# Shaping a Minibinder for a DUF386 Family Protein

This site on a DUF386 family protein from Eubacteriales poses a mixed chemical problem. Its surface, built mostly from strands and loops, sets aromatic and aliphatic side chains among lysines and acidic residues. A binder has to cover the nonpolar patches without leaving nearby charges cut off from both water and partners. Every structure and binding outcome described here is computed, and none has been measured.

Target sequence: MIYSKMKYIETYRGIHPNLDKAIDFLLETDLKTLSLGRNEVDGDKVFINRFNYQTIPIEEGAFEAHEKYLDIHLLISGKERIAISDMSCMTIKSKDTIKDGIDCEGPIDQLIFMEPGDVLIAFPHDAHMVKLESSGICEVEKVVVKVLWK

Starting minibinder, 91 residues: GSQRLTRLVLRLLIRLFPASGGGSEAEAEQVEAAEEAYESLTEGKQERAEKFVQRLVRRFAREFDADPDAREAILEQLAEEMVQLIFSFLN

Folding the sequences together gives this model.
């Protein structure tokens, strides 16, 4: 996984052409102008989901991973924690290759604080558990960029 | 199964918005987009989303029973929160 700041996002260009498209879009766009739900950048290769939620206790969280897409997590407002663990340490509960989802369980290796300006990139080897409260229940406005990685 | 229950609730909310005068075509479109989003979720995410939806519905049912004069506003708020809750599983 990559934990960084939005102001340094250009550092990660040159890894994959679809990631470059995502980075370039993020540099050119005010995220508050995105519609709730799905926003296309380049069809299924790069799209963005915008949504809101209240954070949850860590015991209500669930680990997930993706095989085809990487995620870029960005907050518009609020704060949360995201748990990250290597997939080699996880027990796979189910896998859906069509919907590109793995449900899994395992120990928490890292617990990453997220606030506006932070960037978290989760690769296929990164199991992630989202929506976790940091210092109590908080309303979060969030964007997840989906980047076809293969 | 339980996934059909969430879809049924979303479809009922679409009908309430256009009929209530409190909804708009844009709000109805958001509920339809949430239904499509729900269909795109893995079975595991659908099961989790349904548990959270059931809690949300139970909370609003208590408010609905406690304040009959606010019935329409309570349903509108439920629809908005349900749509956002479904979208929040699109990680």
């Amino acid at each position: 996984m990559i934990y960084s700041k939005m102001k340094y996002i250009e550092t990660y260009r040159g890894i994959h052409p679809n990631l470059d498209k995502a980075i370039d879009f993020l540099l050119e766009t005010d995220l508050k102008t995105l519609s709730l739900g799905r926003n296309e950048v380049d069809g299924d290769k790069v799209f963005i989901n915008r949504f809101n939620y209240q954070t949850i206790p860590i015991e209500e969280g669930a680990f997930e991973a993706h095989e085809k897409y990487l995620d870029i997590h960005l907050l518009i407002s609020g704060k949360e924690r995201i748990a990250i663990s290597d997939m080699s340490c996880m027990t796979i509960k189910s896998k859906d290759t069509i919907k590109d989802g793995i449900d899994c369980e395992g120990p928490i290796d890292q617990l990453i604080f997220m606030e506006p300006g932070d960037v978290l990139i989760a690769f296929p080897h990164d199991a992630h558990m989202v929506k976790l409260e940091s210092s109590g229940i908080c309303e979060v406005e969030k964007v997840v960029v989906k980047v076809l990685w293969k | 199964g339980s996934q059909r229950l969430t879809r049924l609730v979303l479809r009922l909310l679409i009908r309430l918005f256009p009929a209530s005068g409190g909804g708009s075509e844009a709000e109805a479109e958001q509920v339809e987009a949430a239904e499509e989003a729900y269909e795109s979720l893995t079975e595991g995410k659908q099961e989790r989303a349904e548990k959270f939806v059931q809690r949300l519905v139970r909370r609003f049912a208590r408010e609905f029973d406690a304040d009959p004069d606010a019935r329409e506003a309570i349903l509108e708020q439920l629809a908005e929160e349900m749509v956002q809750l479904i979208f929040s599983f699109l990680n």

The binder begins with the backbone of Glu39 and Leu41 hydrogen bonded to target Lys99. Its third helix offers Lys45, Arg48, Phe52 and Arg55 to a partly acidic patch spanning target Ile56 to Glu64. Its fourth helix and tail lie along target Asn49 to Tyr53. Each variant is made from the best design so far and compared with it, and every change is in the binder.

## Glu39 to Asp and Leu41 to Gln

With Glu39 changed to Asp and Leu41 to Gln, predicted affinity decreases sharply. Glu39, in the second helix, and Leu41, in the following loop, both hold target Lys99 through their backbone, whereas the variant cannot be placed reliably on the target. The new residues have the same backbone groups, so the damage may come indirectly, through local shape. The starting design stays.

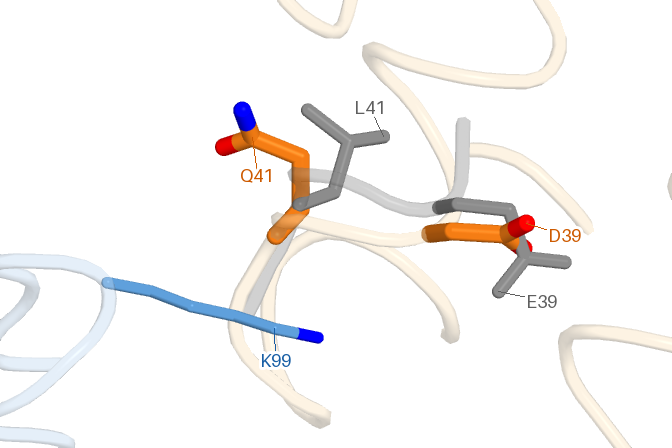
Leu41 to Gln and Glu39 to Asp near target Lys99, overlaid on the earlier pose, with old side chains gray, new ones orange and target residues blue. Only one of the repeated predictions is pictured each time, with dashes for its possible hydrogen bonds; only those that persist from model to model count as bonds in the text.

## Leu41 to Ile and Arg48 to Val

Changing Leu41 to Ile and Arg48 to Val gives a much poorer predicted binder. Binder Arg48 rests against target Ala62 and hydrogen bonds to the backbone of target Glu60. Valine has neither that reach nor a side-chain donor, which may explain why no dependable binding arrangement emerges, although branching close to the backbone at binder position 41 could also contribute.

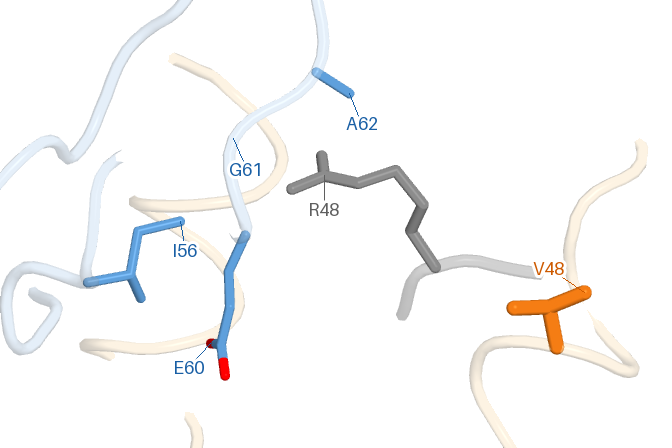
Arg48 to Val, overlaid on the earlier pose, near target Ile56, Glu60 and Ala62.

## Phe87 to Leu and Asn91 to Gln

When Phe87 becomes Leu and Asn91 becomes Gln, the modelled interaction gets stronger. In the binder's fourth helix, Phe87 covers target Leu36 and Gly37, and the smaller leucine keeps the Gly37 contact.

The binder's terminal Asn91 offers only a backbone hydrogen bond to target His66. Glutamine retains it, adds another to target Lys146, and settles against target Phe51, Val130, Lys142 and Val144, also hydrogen bonding to Lys142. Its extra methylene plausibly carries the amide into a pocket with nonpolar walls and a polar partner, though neither change is tested alone. Both are carried forward.

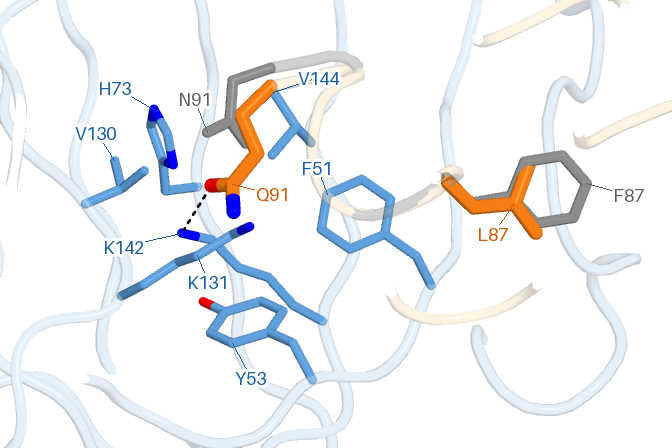
Asn91 to Gln and Phe87 to Leu, with target Phe51, Val130, Lys142 and Val144.

## Arg48 to Lys and Arg55 to Tyr

The combination of Arg48 to Lys and Arg55 to Tyr is predicted to be severely damaging. Both binder arginines engage target Glu60, with Arg48 bonding to its backbone and Arg55 pairing with its carboxylate. The variant's position on the target is uncertain. Tyrosine cannot form a salt bridge and lysine has fewer hydrogen-bonding options, so both links may suffer.

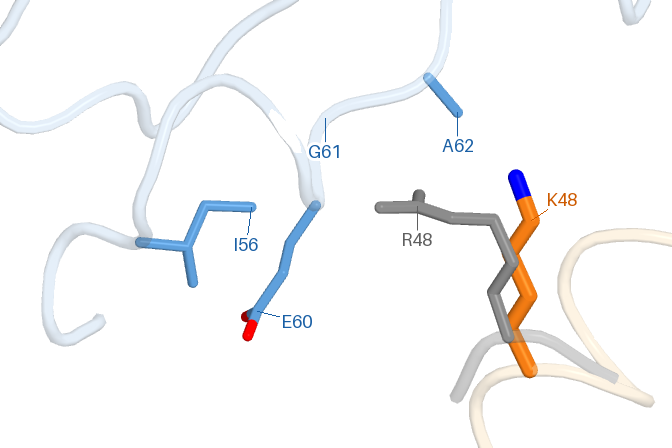
Arg48 to Lys near target Ile56, Glu60 and Ala62.

## Thr42 to Lys and Ser88 to Tyr

After Thr42 changes to Lys and Ser88 to Tyr, predicted affinity is far lower. Binder Thr42 sits in a loop against target Gly101, while binder Ser88 meets target Tyr53 and hydrogen bonds to target Lys131. Both replacements are much bigger. Crowding is a reasonable inference, but the modelled complex is too uncertain to show it.

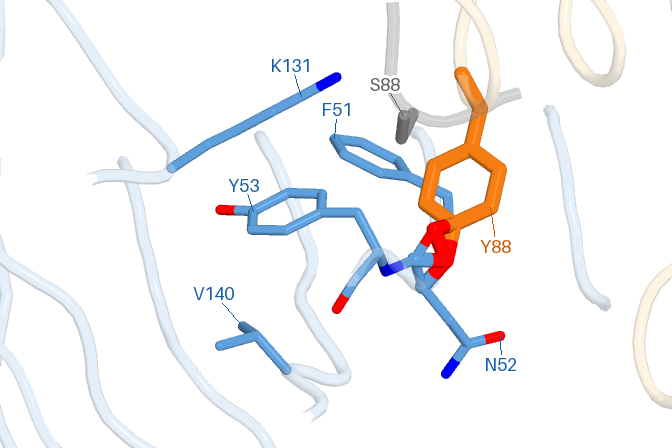
Ser88 to Tyr beside target Phe51, Tyr53 and Lys131.

## Lys45 to Arg and Leu90 to Lys

Changing Lys45 to Arg and Leu90 to Lys makes the modelled interaction much weaker, with no trustworthy placement. Binder Lys45 forms a salt bridge with target Glu64. Binder Leu90 lies against target Asn49 and Phe51, its backbone bonded to Asn49. Lysine there would bring charge to a hydrophobic contact, and arginine alters the shape of the salt-bridging group. Either could be responsible.

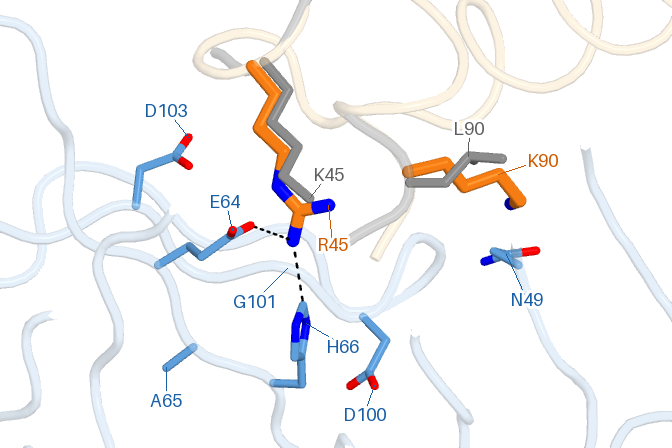
Lys45 to Arg and Leu90 to Lys, with target Asn49, Glu64, His66 and Asp103.

## Gln30 to Ala and Arg48 to Lys

The variant with Gln30 changed to Ala and Arg48 to Lys is a poorer predicted binder. Gln30, in the binder's second helix, only grazes target Leu36, and alanine makes no lasting contact. Binder Lys48 brushes target Ala62 and Asp103 but lacks arginine's hydrogen bond to the target Glu60 backbone. Positive charge alone therefore seems insufficient here, although the alanine may share the cost.

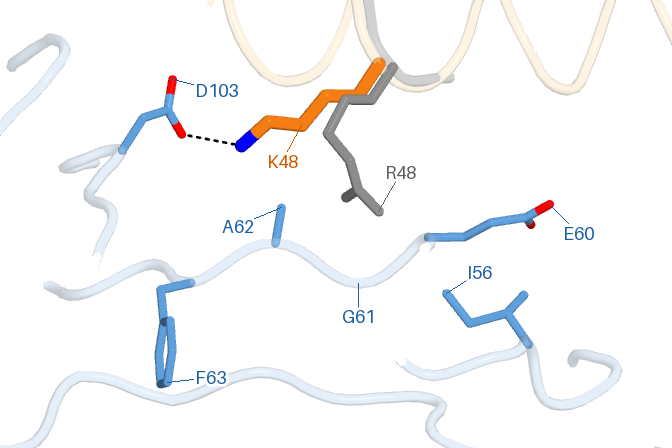
Arg48 to Lys among target Glu60, Ala62 and Asp103.

## Gln77 to Glu and Gln84 to Asp

With Gln77 changed to Glu and Gln84 to Asp, predicted affinity increases. Both lie in the binder's fourth helix. Position 77 has no persistent target contact before or after, and Asp84 leans on target Asn52 just as glutamine does. Elsewhere, binder Phe52 gains contact with target Glu60. The local contacts do not explain the gain, which might reflect added negative charge or a small adjustment in seating. Both changes join Leu87 and Gln91 in the best design so far.

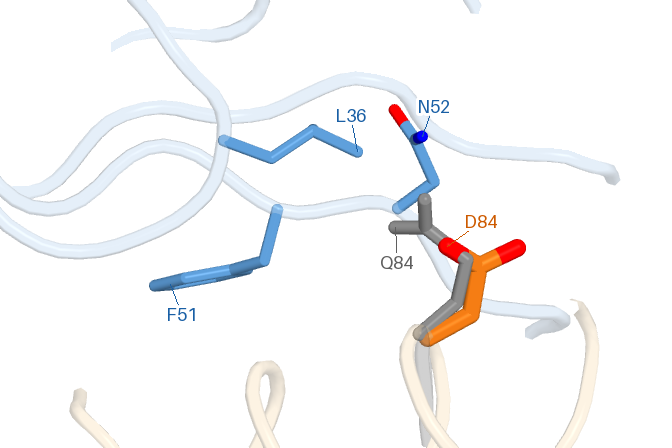
Gln84 to Asp beside target Leu36, Phe51 and Asn52.

## Arg48 to Asn and Phe52 to Asp

Changing Arg48 to Asn and Phe52 to Asp lowers predicted affinity greatly. In the best design so far, binder Arg48 touches target Ala62 and now forms a salt bridge with target Asp103, while binder Phe52 covers target Ile56 and Glu60. The variant finds no convincing fit. Removing a cation and replacing a ring with an anion probably suits this acidic patch poorly.

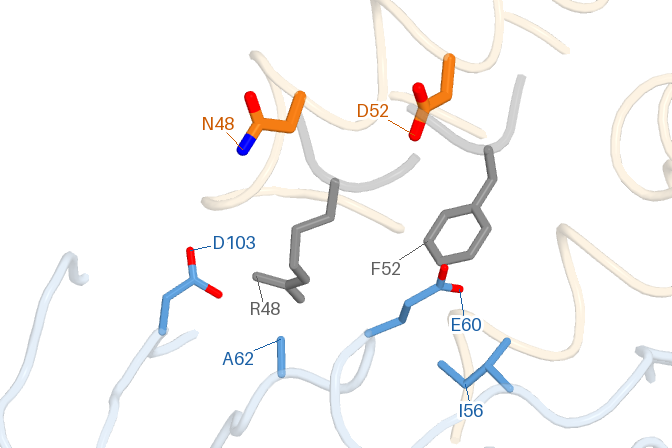
Arg48 to Asn and Phe52 to Asp, overlaid on the earlier pose, with target Ile56, Glu60, Ala62 and Asp103.

## Arg48 to His and Arg55 to Lys

Together, Arg48 to His and Arg55 to Lys are predicted to be highly damaging. The binder arginines pair with target Asp103 and Glu60, respectively, and without them the binding geometry is unresolved. Histidine is short and mostly neutral, and lysine has less reach than arginine, so both salt bridges may be compromised.

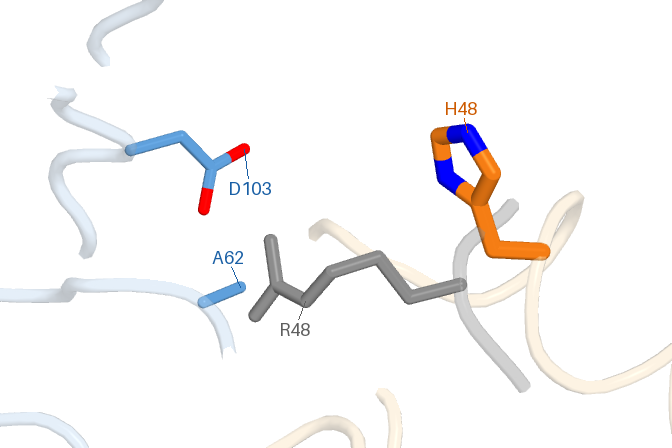
Arg48 to His, overlaid on the earlier pose, near target Ala62 and Asp103.

## Ser88 to Trp and Leu90 to Ala

When Ser88 becomes Trp and Leu90 becomes Ala, the modelled interaction gets far weaker. Tryptophan gives up serine's contact with target Tyr53, lying against target Ile56 and Lys131 and hydrogen bonding to the target Gln54 backbone. Alanine loses leucine's hold on target Asn49 and Phe51.

The whole binder shifts, gaining hydrogen bonds to target Asp103 and Glu60 but losing the Asp103 salt bridge and the contacts of binder Phe52 with target Ile56 and binder Asp84 with target Asn52. New contacts evidently need not repay those they displace.

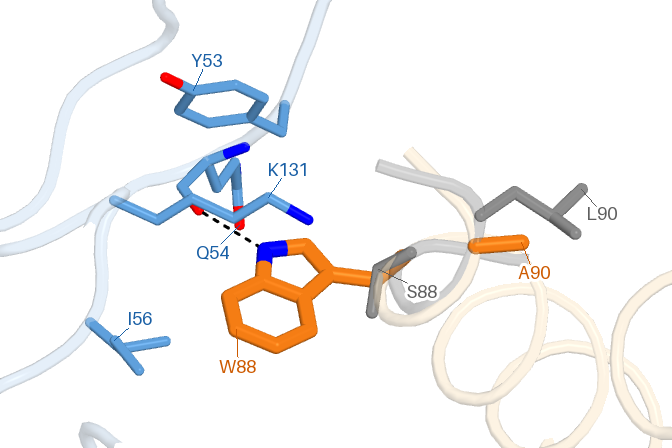
Ser88 to Trp and Leu90 to Ala, with the old binder overlaid on the new pose, near target Tyr53, Gln54, Ile56 and Lys131.

## Leu41 to Ser and Asp84 to Phe

Changing Leu41 to Ser and Asp84 to Phe yields a far poorer predicted binder, with no well-defined complex. Beforehand, the backbone of binder Leu41 bonds to target Lys99, and binder Asp84 meets target Asn52. Serine may loosen the loop, while a bulky ring may fit badly where polar glutamine and aspartate are both accommodated.

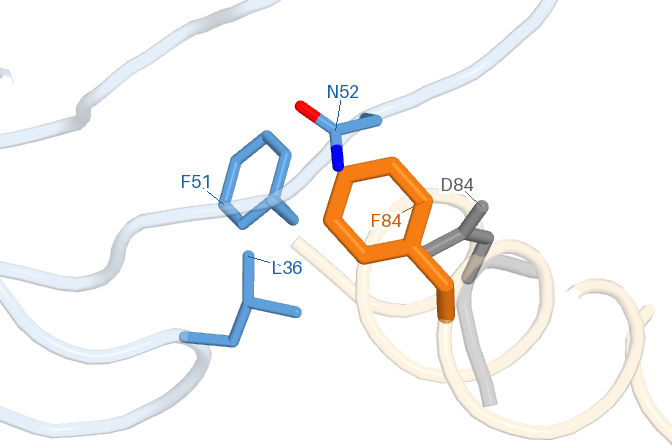
Asp84 to Phe, overlaid on the earlier pose, beside target Leu36, Phe51 and Asn52.

## Arg55 to Lys and Gln91 to His

With Arg55 changed to Lys and Gln91 to His, predicted affinity is lower. Lysine keeps the charge yet loses the salt bridge to target Glu60. Histidine stays against target Phe51 and Val130 and bonds to target Glu64, but gives up glutamine's contacts with target Lys142 and Val144. Binder Phe52 and Asp84 also lose touch with target Glu60 and Asn52, respectively, so the cost may be spread across the interface.

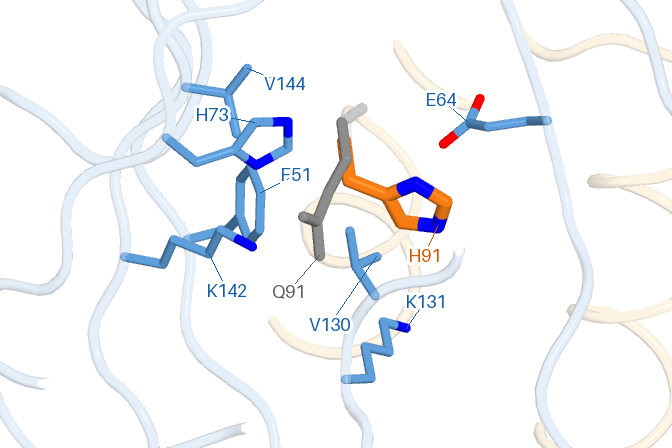
Gln91 to His among target Phe51, Glu64, Val130 and Lys142.

## Leu87 to Gln and Gln91 to Met

Changing Leu87 to Gln and Gln91 to Met weakens the modelled interaction greatly. Binder Leu87 currently covers target Leu36 and Gly37, whereas glutamine only skims target Gly37 and Phe51. Methionine fills the terminal pocket and also reaches target Tyr53 and Lys131, but lacks the hydrogen bond to target Lys142. Binder Leu90 lets go of target Asn49, and binder Arg48 trades its salt bridge for a bond to the target Glu60 backbone. Broader packing in the pocket apparently cannot offset these losses.

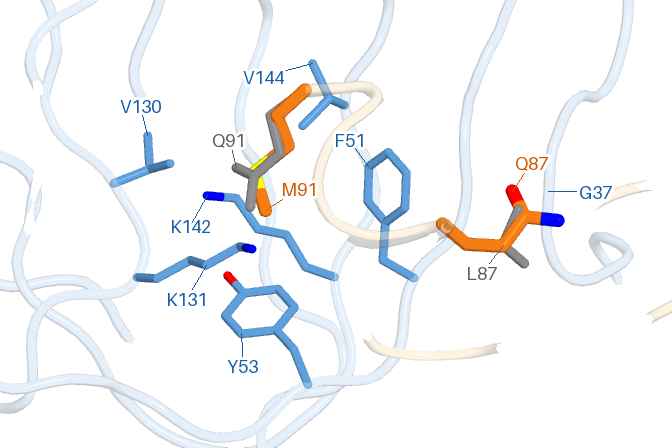
Gln91 to Met and Leu87 to Gln, with target Gly37, Phe51, Val130 and Lys142.

## Phe89 to Trp and Gln91 to Asn

After Phe89 changes to Trp and Gln91 to Asn, predicted affinity decreases steeply. In the binder's fourth helix, tryptophan makes fuller contact with target Lys131. Asparagine, however, leaves the pocket and only brushes target Asn49, Glu64, His66 and Lys146. Binder Ser88 gains contacts, but the salt bridge to target Asp103, the contact with target Asn52 and the hydrogen bond to target Asn49 disappear. This supports the value of glutamine's length without isolating it.

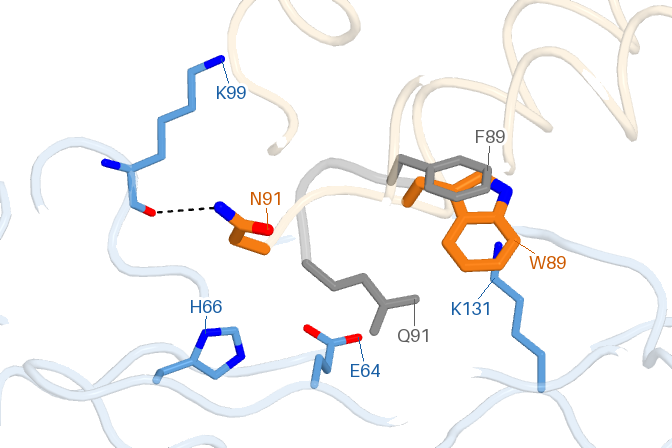
Gln91 to Asn and Phe89 to Trp, with the old binder overlaid on the new pose, near target Glu64, His66, Lys99 and Lys131.

## Gln30 to Met and Lys45 to Arg

The pairing of Gln30 to Met with Lys45 to Arg is predicted to be very damaging. Methionine rests on target Leu36, as glutamine now does, and arginine preserves the salt bridge with target Glu64. The contacts do not explain this result.

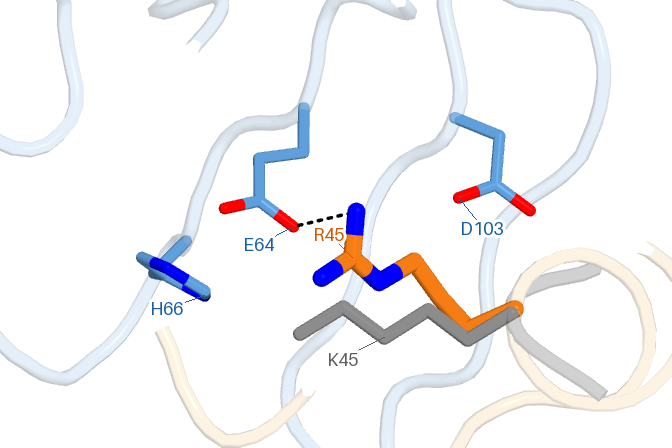
Lys45 to Arg near target Glu64, His66 and Asp103.

## Arg48 to Asn and Ser88 to Asn

With Arg48 and Ser88 each changed to Asn, the variant is a much poorer predicted binder and has no reliable orientation. Asparagine is probably too short to replace arginine against target Ala62 and Asp103, and it carries no charge. It may also be too large for serine's place beside target Tyr53 and Lys131.

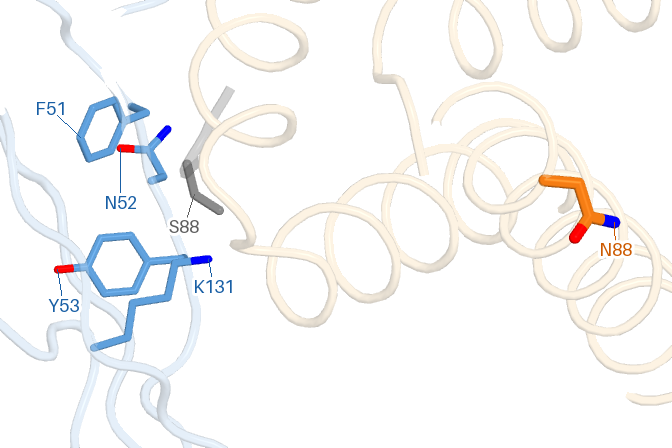
Ser88 to Asn, overlaid on the earlier pose, beside target Phe51, Tyr53 and Lys131.

## What this target wants from a binder

The best design overall carries Gln77 to Glu, Gln84 to Asp, Phe87 to Leu and Asn91 to Gln. Its predicted affinity is far higher than that of the starting design, and its interface is modelled with confidence.

Final sequence: GSQRLTRLVLRLLIRLFPASGGGSEAEAEQVEAAEEAYESLTEGKQERAEKFVQRLVRRFAREFDADPDAREAILEELAEEMVDLILSFLQ

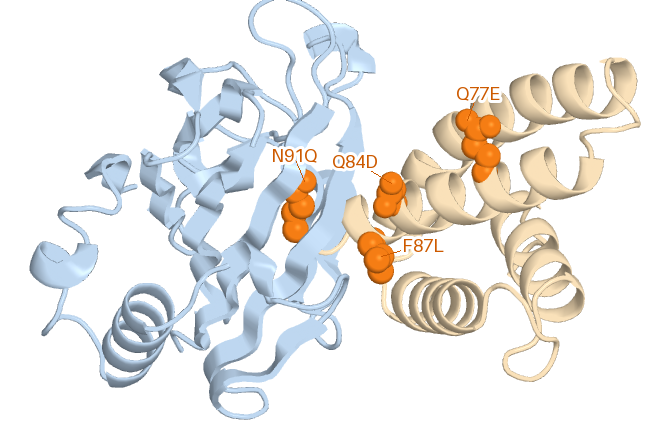
The final complex, with the target pale blue, the binder pale orange and side chains that differ from the start as orange spheres.

Because the changes come in pairs, preferences at single positions remain inferences. Along the binder's third helix, the predictions favor Lys45, Arg48 and Arg55 opposite target Glu64, Asp103 and Glu60, respectively, with binder Phe52 covering target Ile56. Shape seems to matter alongside charge, since every variant that exchanges lysine and arginine here has lower predicted affinity.

Toward the binder's end, the predictions favor a small polar Asp84, accompanied by Glu77, nonpolar leucines at 87 and 90, and a compact hydrogen-bonding Ser88. Binder Gln91 combines the length to reach target Phe51, Val130 and Val144 with an amide for target Lys142. They also favor keeping binder Glu39, Leu41 and Thr42 against the target loop bearing Lys99 and Gly101.

The binder changes to avoid are shorter or neutral residues in place of the interface arginines, bulk at 84 or 88, polar replacements at 52, 87 or 90, and terminal residues that give up the hydrogen bond to target Lys142.